# Editing a minibinder against an LTXXQ motif family protein

The target is an LTXXQ motif family protein from Reinekea marinisedimentorum.

Target sequence: MKNMKTKLAAAGLALVMSASAVSSFAGTDDASSLDYIYGELGLTAEQQLAANDAISDLKQNQTSWGSLISVKRHSDKASTAQMQTMTRAYLNAQEAGLMDKLDDVMTDGQAEQLVAFVEVNMPAPDYFAYLDADD

Starting binder: SSEEAKKIIKEAKEILKKKLLEELGAYSDVDEEFLEHAIERFLNVFSRVMEDKIEEHGITDPKDLVKAMEDHFFSP

Predicted structure:
Amino acid sequence: MKNMKTKLAAAGLALVMSASAVSSFAGTDDASSLDYIYGELGLTAEQQLAANDAISDLKQNQTSWGSLISVKRHSDKASTAQMQTMTRAYLNAQEAGLMDKLDDVMTDGQAEQLVAFVEVNMPAPDYFAYLDADD
Amino acid sequence: SSEEAKKIIKEAKEILKKKLLEELGAYSDVDEEFLEHAIERFLNVFSRVMEDKIEEHGITDPKDLVKAMEDHFFSP
Repeated sequence: MKNMKTKLAAAGLALVMSASAVSSFAGTDDASSLDYIYGELGLTAEQQLAANDAISDLKQNQTSWGSLISVKRHSDKASTAQMQTMTRAYLNAQEAGLMDKLDDVMTDGQAEQLVAFVEVNMPAPDYFAYLDADD
Repeated sequence: SSEEAKKIIKEAKEILKKKLLEELGAYSDVDEEFLEHAIERFLNVFSRVMEDKIEEHGITDPKDLVKAMEDHFFSP
């Protein structure tokens, strides 16, 4: 973590673990990734339980929206554009919603870093790639 | 008041849920109950935005909040 190479993120993104440690269980084991960031932020067990609940709700919301998008599918170009606009508003509101829930139980700094970690390491599905597919 | 805002939001969510269910359900072979729950989750994510809209625009009628949220959803 000591050199200026691009693999070390600038301030404003959570650079919470080395790439090698994250790679050992990142991508497919969200519980292991969360344990790492919770340790880095110094969260109490109670804070971790609250964060687990908030993140689980976020992921369920993301799954539900993915299901809605798949049902709507590309049956109408105007409908697709409408879904893109709603999806953009939804993604903006999700970040604010997660931040709001986390602010109830931890410091603003901890919440900001956890939100950033979740967005980088547990991203929402690429709804726009799906919606932008040619008819 | 906070309690008045919560009532306005609750009523607006019910109106929006019915509108979205009708609009999205027209092209769906998914169970209506599942679709309704997905729409409820969608609207719940906007609860803070709804509070902000009420405060910003001095909203007292749920129908005005519905309009503000439709503009929010469908404006570029």

Every structure and binding outcome described here is a computational prediction, not a measurement.

## 1. H72Y

Is H72Y tolerated without loss of affinity?

Prediction: Yes, affinity is about unchanged. His72, in the binder's third helix, only grazes the target's Ala89. With tyrosine, the complex cannot be modelled reliably, so the contacts explain little. The starting binder remains the parent sequence.

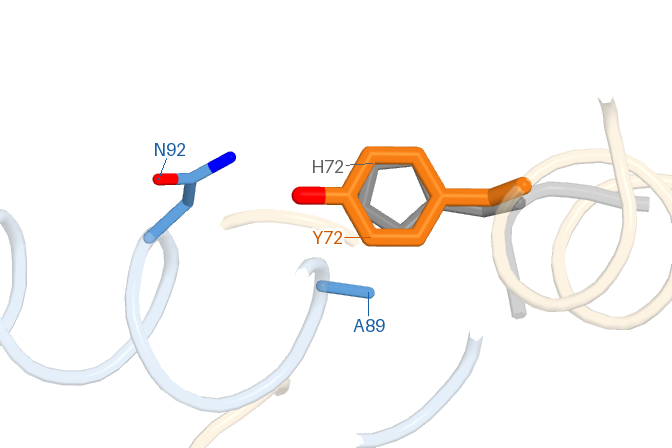
H72Y beside target Ala89 and Asn92, with the old side chain gray, the new one orange and target residues blue. Only one of the repeated predictions is pictured each time, with dashes for its possible hydrogen bonds; the text counts only contacts that most of the models share.

## 2. H72I

Is binding lower or higher after H72I?

Prediction: Much higher. Isoleucine settles against target Ala89, which histidine only skimmed, and binder Tyr27 gains contact with target Asp76. A branched hydrocarbon probably suits alanine's methyl group better than a polar ring does. This mutant becomes the parent sequence.

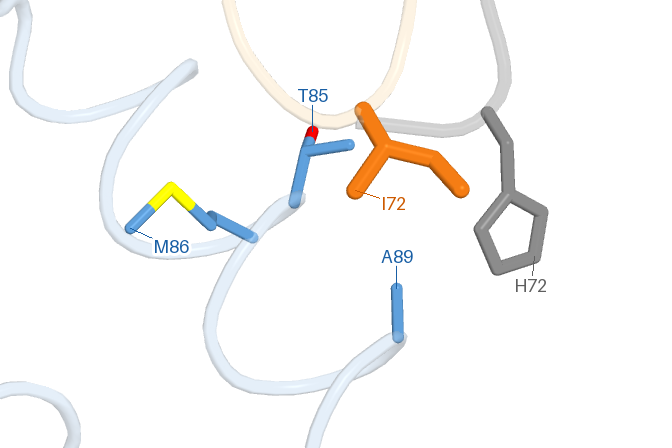
H72I with target Thr85, Met86 and Ala89.

## 3. I72Q

Is the I72Q mutant better, worse or the same as the parent sequence?

Prediction: Far worse. Glutamine replaces the isoleucine resting on target Ala89, and no dependable binding arrangement emerges. Its polar amide is likely a poor partner for that nonpolar spot. Ile72 stays.

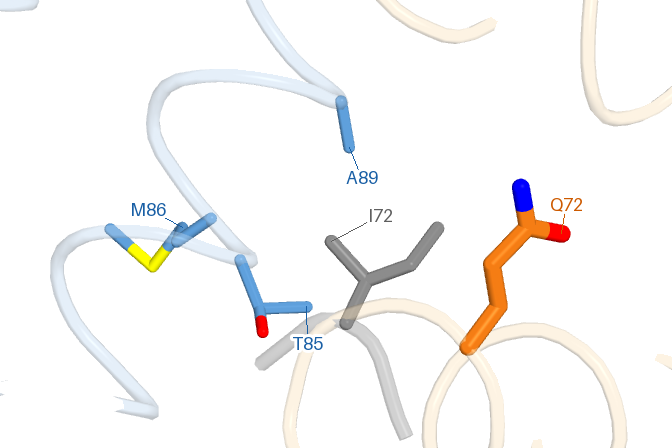
I72Q with target Thr85, Met86 and Ala89.

## 4. S28W, F46L, S75Q

Should we prioritize a mutant combining S28W, F46L and S75Q?

Prediction: No, binding falls. In a binder loop, Trp28 lies against target Val71 and His74, where serine only brushed Val71. However, Leu46 in the second helix loosens phenylalanine's hold on target Ala89, Tyr90 and Ala93, and loop residue Gln75 largely gives up serine's contact with target Gln82. Binder Tyr27 also leaves target Asp76. No single edit can be blamed, and none is kept.

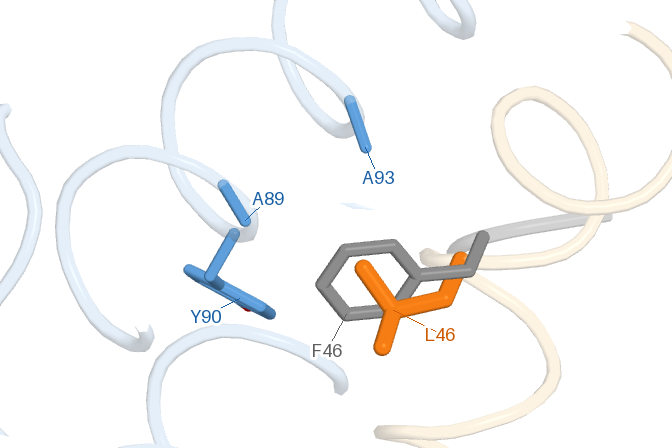
F46L with target Ala89, Tyr90 and Ala93.

## 5. R41K

Can the binder take R41K without losing affinity?

Prediction: No, affinity drops. Arg41, in the binder's second helix, forms a salt bridge with target Asp57 and hydrogen bonds with Gln60 and Asn61. Lysine retains only a contact with target Ser64. Elsewhere, binder Leu24 gains target Met83 while binder Tyr27 loses Asp76. Charge alone seems insufficient: arginine's longer reach and forked tip can serve several partners at once. Arg41 stays.

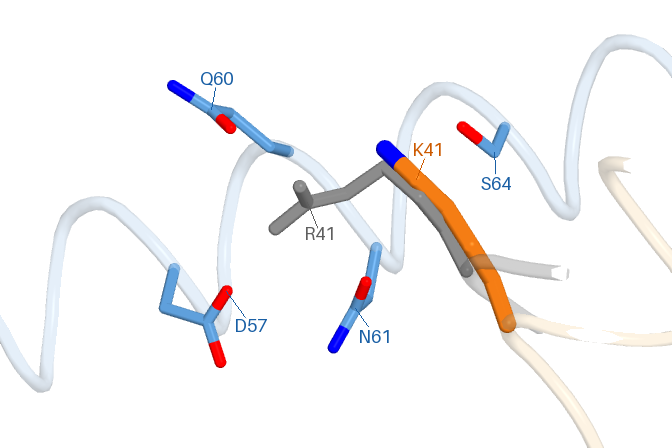
R41K with target Asp57, Gln60, Asn61 and Ser64.

## 6. F46L

Does F46L alone lower or raise binding?

Prediction: It lowers binding sharply. Binder Phe46 covers target Ala89, Tyr90 and Ala93, and with leucine the binder's placement becomes uncertain. The small alanines probably leave room that a broad ring fills better. The edit is rejected. It may have contributed to mutant 4's decline, though that combination fared less badly.

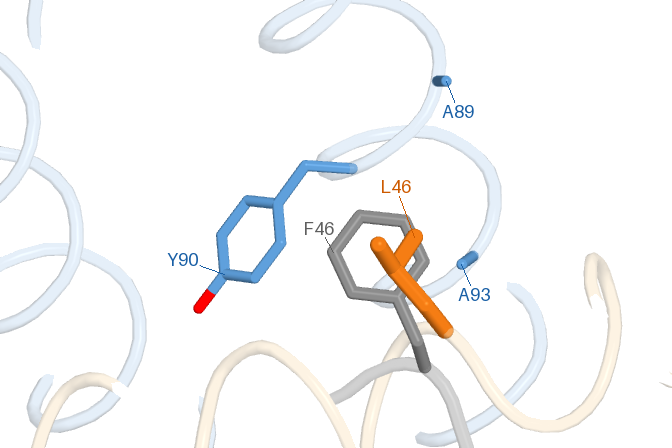
F46L with target Ala89, Tyr90 and Ala93.

## 7. I72P

Is the I72P mutant better, worse or the same as the parent sequence?

Prediction: Worse. Proline makes only glancing contact with target Ala89, and binder Tyr27 loses target Asp76. Although nonpolar, proline is short and lacks the backbone hydrogen that helices use, so it may also disturb the third helix. Ile72 stays.

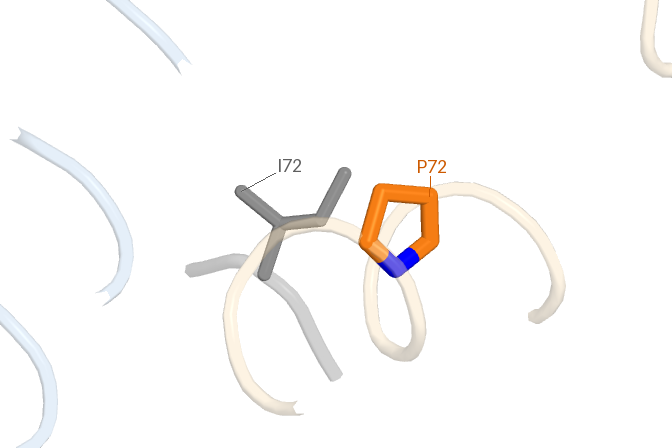
I72P, with no target residue near enough to draw.

## 8. I39V

Does I39V deserve priority when choosing binders to make?

Prediction: Not particularly, as binding is about the same. Ile39, in the binder's second helix, just reaches target Leu68, and the shorter valine has no lasting target contact. Binder Tyr27 again loses target Asp76, which suggests that neither contact is decisive. The parent sequence is unchanged.

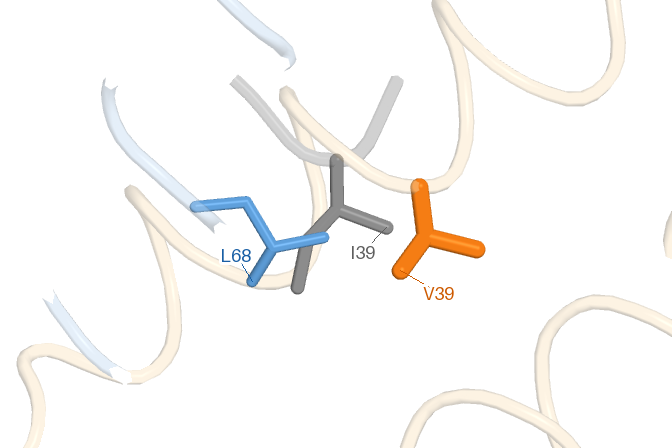
I39V with target Leu68.

## 9. D52N, H57Y, A68I

Are D52N, H57Y and A68I tolerated together?

Prediction: Yes, and affinity improves. Binder positions 52 and 57 lie in the second helix and 68 in the third, and none has a persistent target contact before or after. Elsewhere, the backbone of binder Ser75 gains a hydrogen bond to target Arg88, while binder Tyr27 and Arg41 lose packing with target Asp76 and Gln60, respectively. The benefit may be indirect, through the binder's fold, and cannot be assigned to one edit. All three enter the parent sequence.

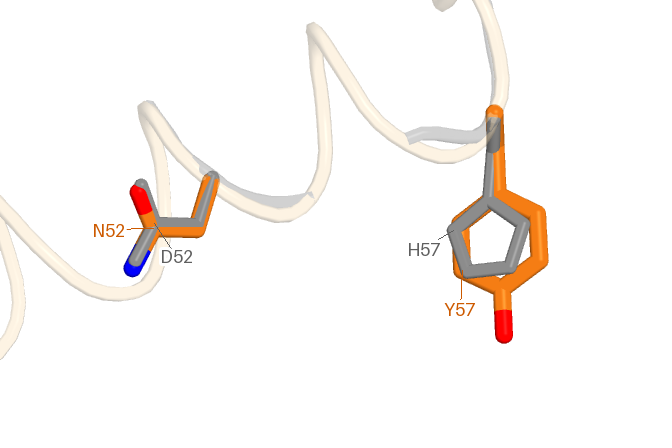
D52N and H57Y, with no target residue near enough to draw.

## 10. F73L

Is binding lower or higher after F73L?

Prediction: Much lower. Phe73, in the binder's third helix, only lightly touches target Thr85, Met86 and Ala89, yet leucine leaves the complex poorly defined. Such light contacts hardly explain the loss, so the ring may also support the binder's own structure. Phe73 stays.

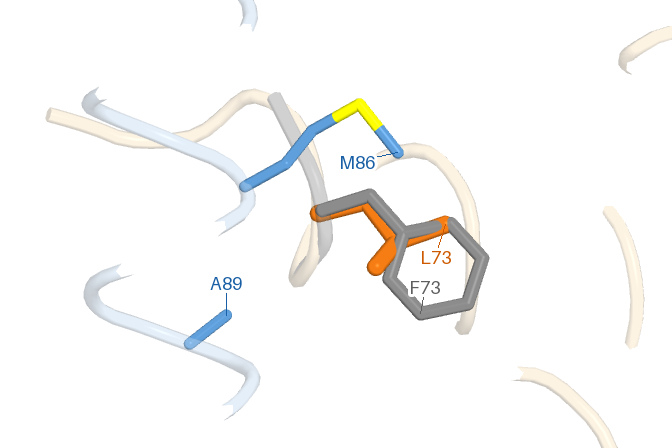
F73L with target Met86 and Ala89.

## 11. F73I

Is the F73I mutant better, worse or the same as the parent sequence?

Prediction: Far worse. With isoleucine replacing the ring near target Thr85, Met86 and Ala89, there is again no trustworthy model of the complex. Position 73 apparently needs phenylalanine's size or flatness as well as its hydrophobicity. The edit is dropped.

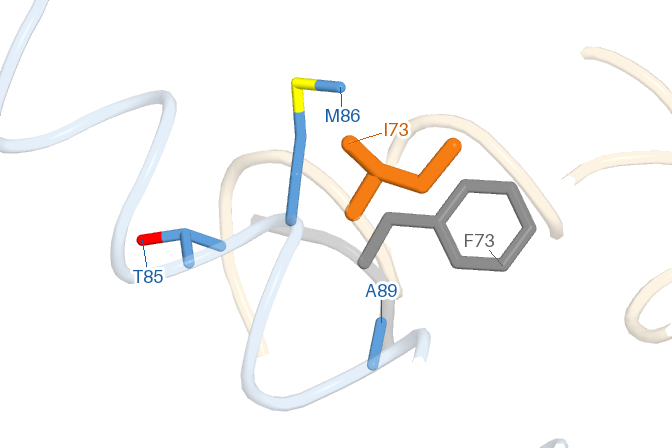
F73I with target Thr85, Met86 and Ala89.

## 12. L24Y, Y27H, L35M

Should we prioritize L24Y, Y27H and L35M together?

Prediction: There is no particular reason to, since binding hardly changes. In the binder's first helix, Tyr24 keeps leucine's contact with target Met86 and adds Met83, but the backbone hydrogen bond to target Lys72 disappears. His27 loses tyrosine's faint contact with target Ser75. In the second helix, Met35 nestles against target Leu68 and Val71, where leucine only grazed Leu68.

Binder Arg41 gains a salt bridge to target Asp57 and packing with Asn61, while binder Glu23 loses its hydrogen bond to target Gln82. Gains and losses may cancel. The parent sequence stands.

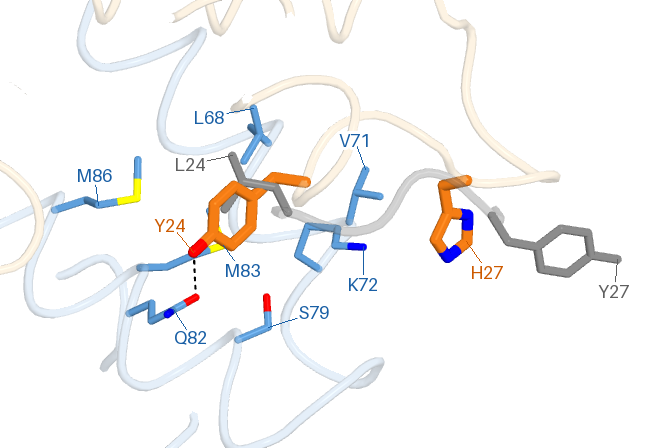
L24Y and Y27H with target Leu68, Val71, Lys72, Ser79, Gln82, Met83 and Met86.

## 13. F34E, R41N, F73M

Can the binder take F34E, R41N and F73M together without losing affinity?

Prediction: No, affinity falls steeply. In the binder's second helix, a charged glutamate replaces the ring lying on target Ser67 and Val71, and a short asparagine replaces the arginine bonded to target Gln60 and Asn61. Position 73 also loses its ring. The complex cannot be placed with confidence, and any of the edits could contribute. None is kept.

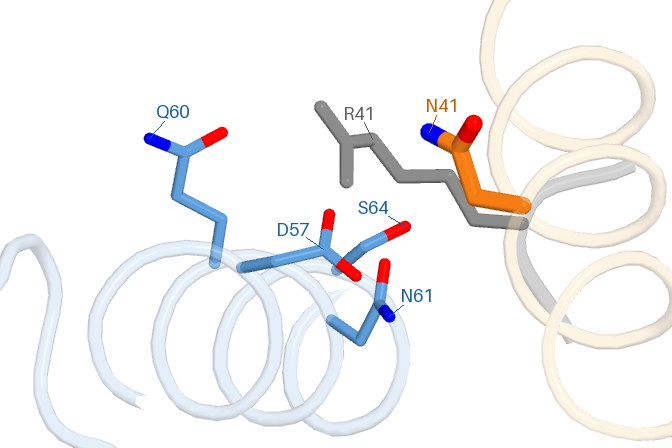
R41N with target Asp57, Gln60, Asn61 and Ser64.

## 14. F42M

Does F42M lower or raise binding?

Prediction: It lowers binding greatly. Phe42, in the binder's second helix, sits against target Trp65, Met86 and Tyr90. Methionine yields no reliable bound structure. A slim, flexible chain probably cannot replace a rigid ring in this aromatic patch. Phe42 stays.

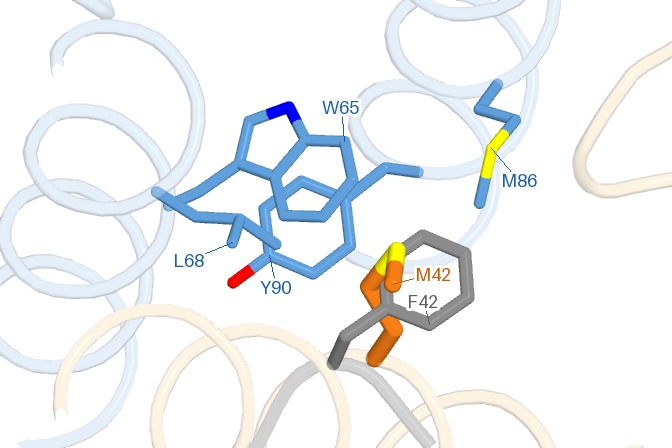
F42M with target Trp65, Leu68, Met86 and Tyr90.

## 15. F46Q

Is the F46Q mutant better, worse or the same as the parent sequence?

Prediction: Far worse. Glutamine puts a polar group where phenylalanine covered target Ala89, Tyr90 and Ala93, and the binding geometry becomes uncertain. Since nonpolar leucine also fares badly, the missing ring is the likeliest common cause. Phe46 stays.

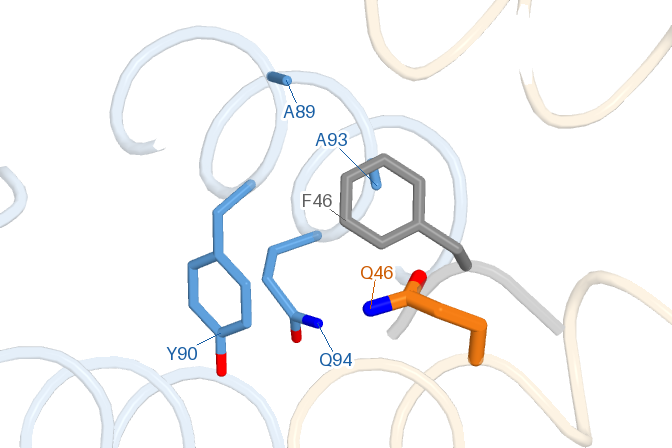
F46Q with target Ala89, Tyr90, Ala93 and Gln94.

## 16. R41N

Does R41N alone deserve priority?

Prediction: No, binding falls sharply. Arginine's hydrogen bonds to target Gln60 and Asn61 give way to faint contacts with Asn61 and Ser64, although binder Leu20 gains contact with target Met86. Asparagine is probably too short to maintain the bonds. This edit could by itself account for mutant 13's decline, and it is rejected.

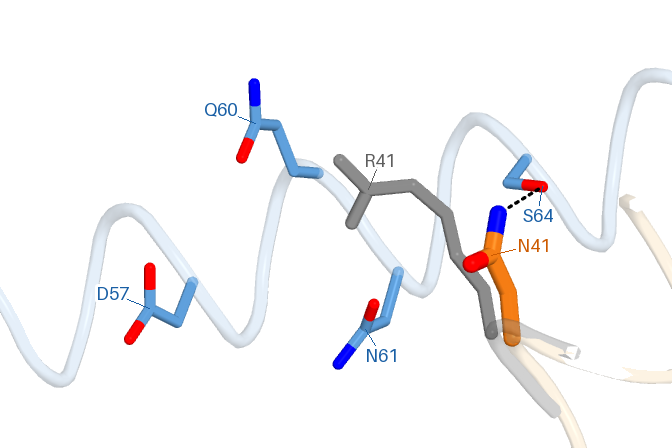
R41N with target Asp57, Gln60, Asn61 and Ser64.

## 17. R41Q

Is R41Q tolerated without loss of affinity?

Prediction: No, the loss is large. Glutamine is longer than asparagine, but substituting it for the arginine bonded to target Gln60 and Asn61 leaves no convincing complex. Taken with the lysine mutant, this suggests the site needs reach, charge and several hydrogen-bond donors together. Arg41 stays.

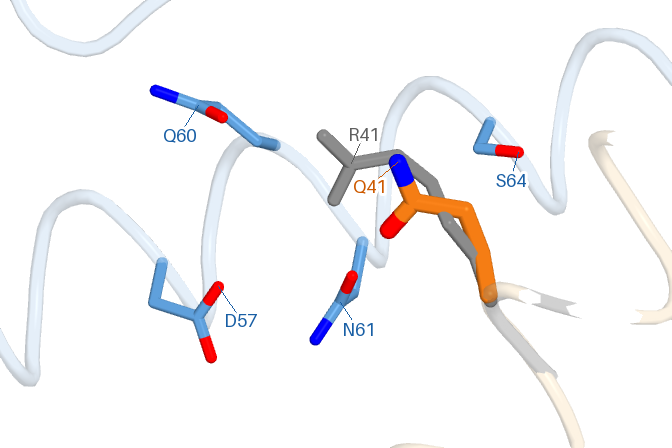
R41Q with target Asp57, Gln60, Asn61 and Ser64.

## 18. A38H

Is binding lower or higher after A38H?

Prediction: Higher. Ala38, in the binder's second helix, rests on target Leu68. Histidine keeps that contact, leans on target Ser64 and hydrogen-bonds to both its side chain and its backbone. Binder Leu24 also gains contact with Leu68. A ring carrying polar nitrogens seems well matched to a spot where serine adjoins leucine. His38 joins the parent sequence.

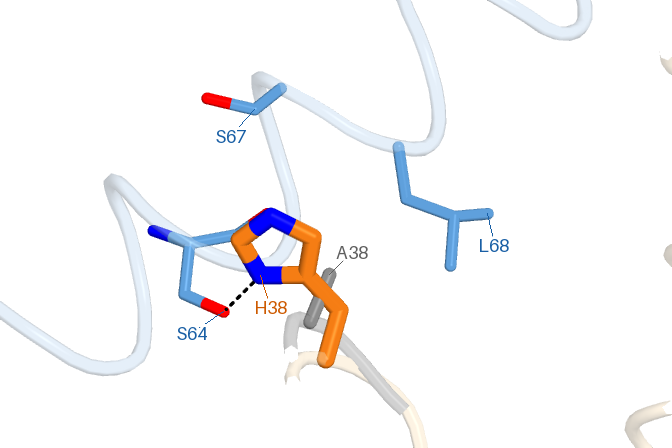
A38H with target Ser64, Ser67 and Leu68.

## 19. E23F, H38N, R41F

Is a mutant with E23F, H38N and R41F better, worse or the same as the parent sequence?

Prediction: Far worse. Phenylalanine cannot supply the hydrogen bond from Glu23, in the binder's first helix, to target Gln82, nor Arg41's links to target Asp57 and Asn61. Asparagine removes the ring fitted against target Ser64 and Leu68. The modelled complex is unreliable, and the edits' effects cannot be separated. None is kept.

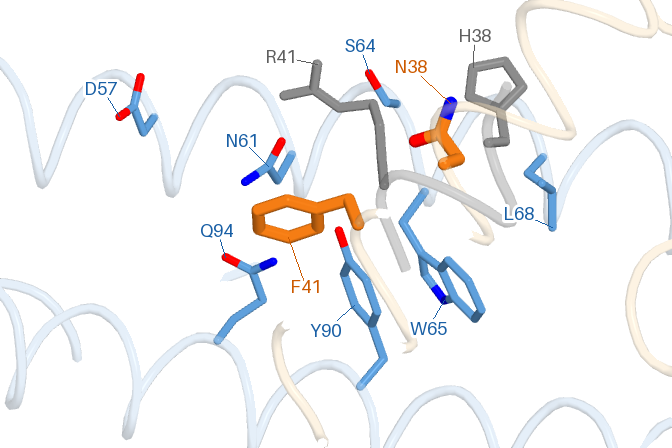
H38N and R41F with target Asp57, Asn61, Ser64, Trp65, Leu68, Tyr90 and Gln94.

## The resulting design and what the target favors

The best design is mutant 18, carrying A38H, D52N, H57Y, A68I and H72I. It is predicted to bind far better than the starting binder, with a confidently modelled interface.

Final binder: SSEEAKKIIKEAKEILKKKLLEELGAYSDVDEEFLEHHIERFLNVFSRVMENKIEEYGITDPKDLVKIMEDIFFSP

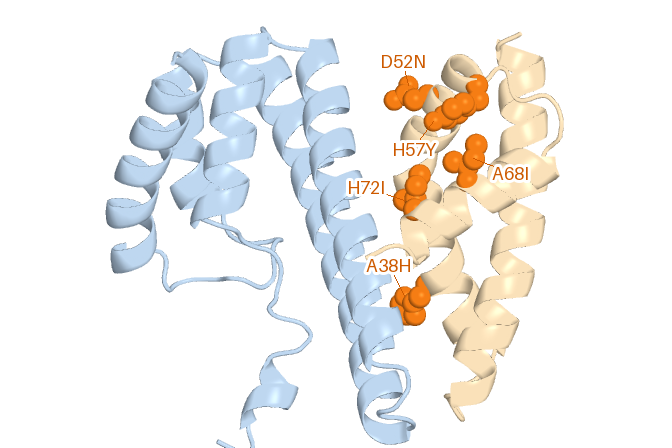
The whole final complex, with the target pale blue, the binder pale orange and side chains that differ from the start as orange spheres.

The predictions favor an interface centered on the binder's second helix: aromatic Phe42 against target Trp65, Met86 and Tyr90, and Phe46 across Ala89, Tyr90 and Ala93. Beside them, binder Arg41 reaches target Asp57 and Asn61, and His38 combines packing with hydrogen bonds at Ser64. In the third helix, they favor nonpolar isoleucine at 72 and phenylalanine at 73. Asn52, Tyr57 and Ile68 are supported only as a group.

Other modelled contacts are never tested singly. These include binder Phe34 on target Ser67 and Val71, Val45 on Tyr90, Ala93 and Gln94, Phe74 on Gln82 and Met86, and Arg48's salt bridge to Asp100.

The predictions argue against trading the rings at binder positions 42, 46 and 73 for smaller or more flexible side chains, replacing Arg41 even with lysine, and placing glutamine or proline at 72.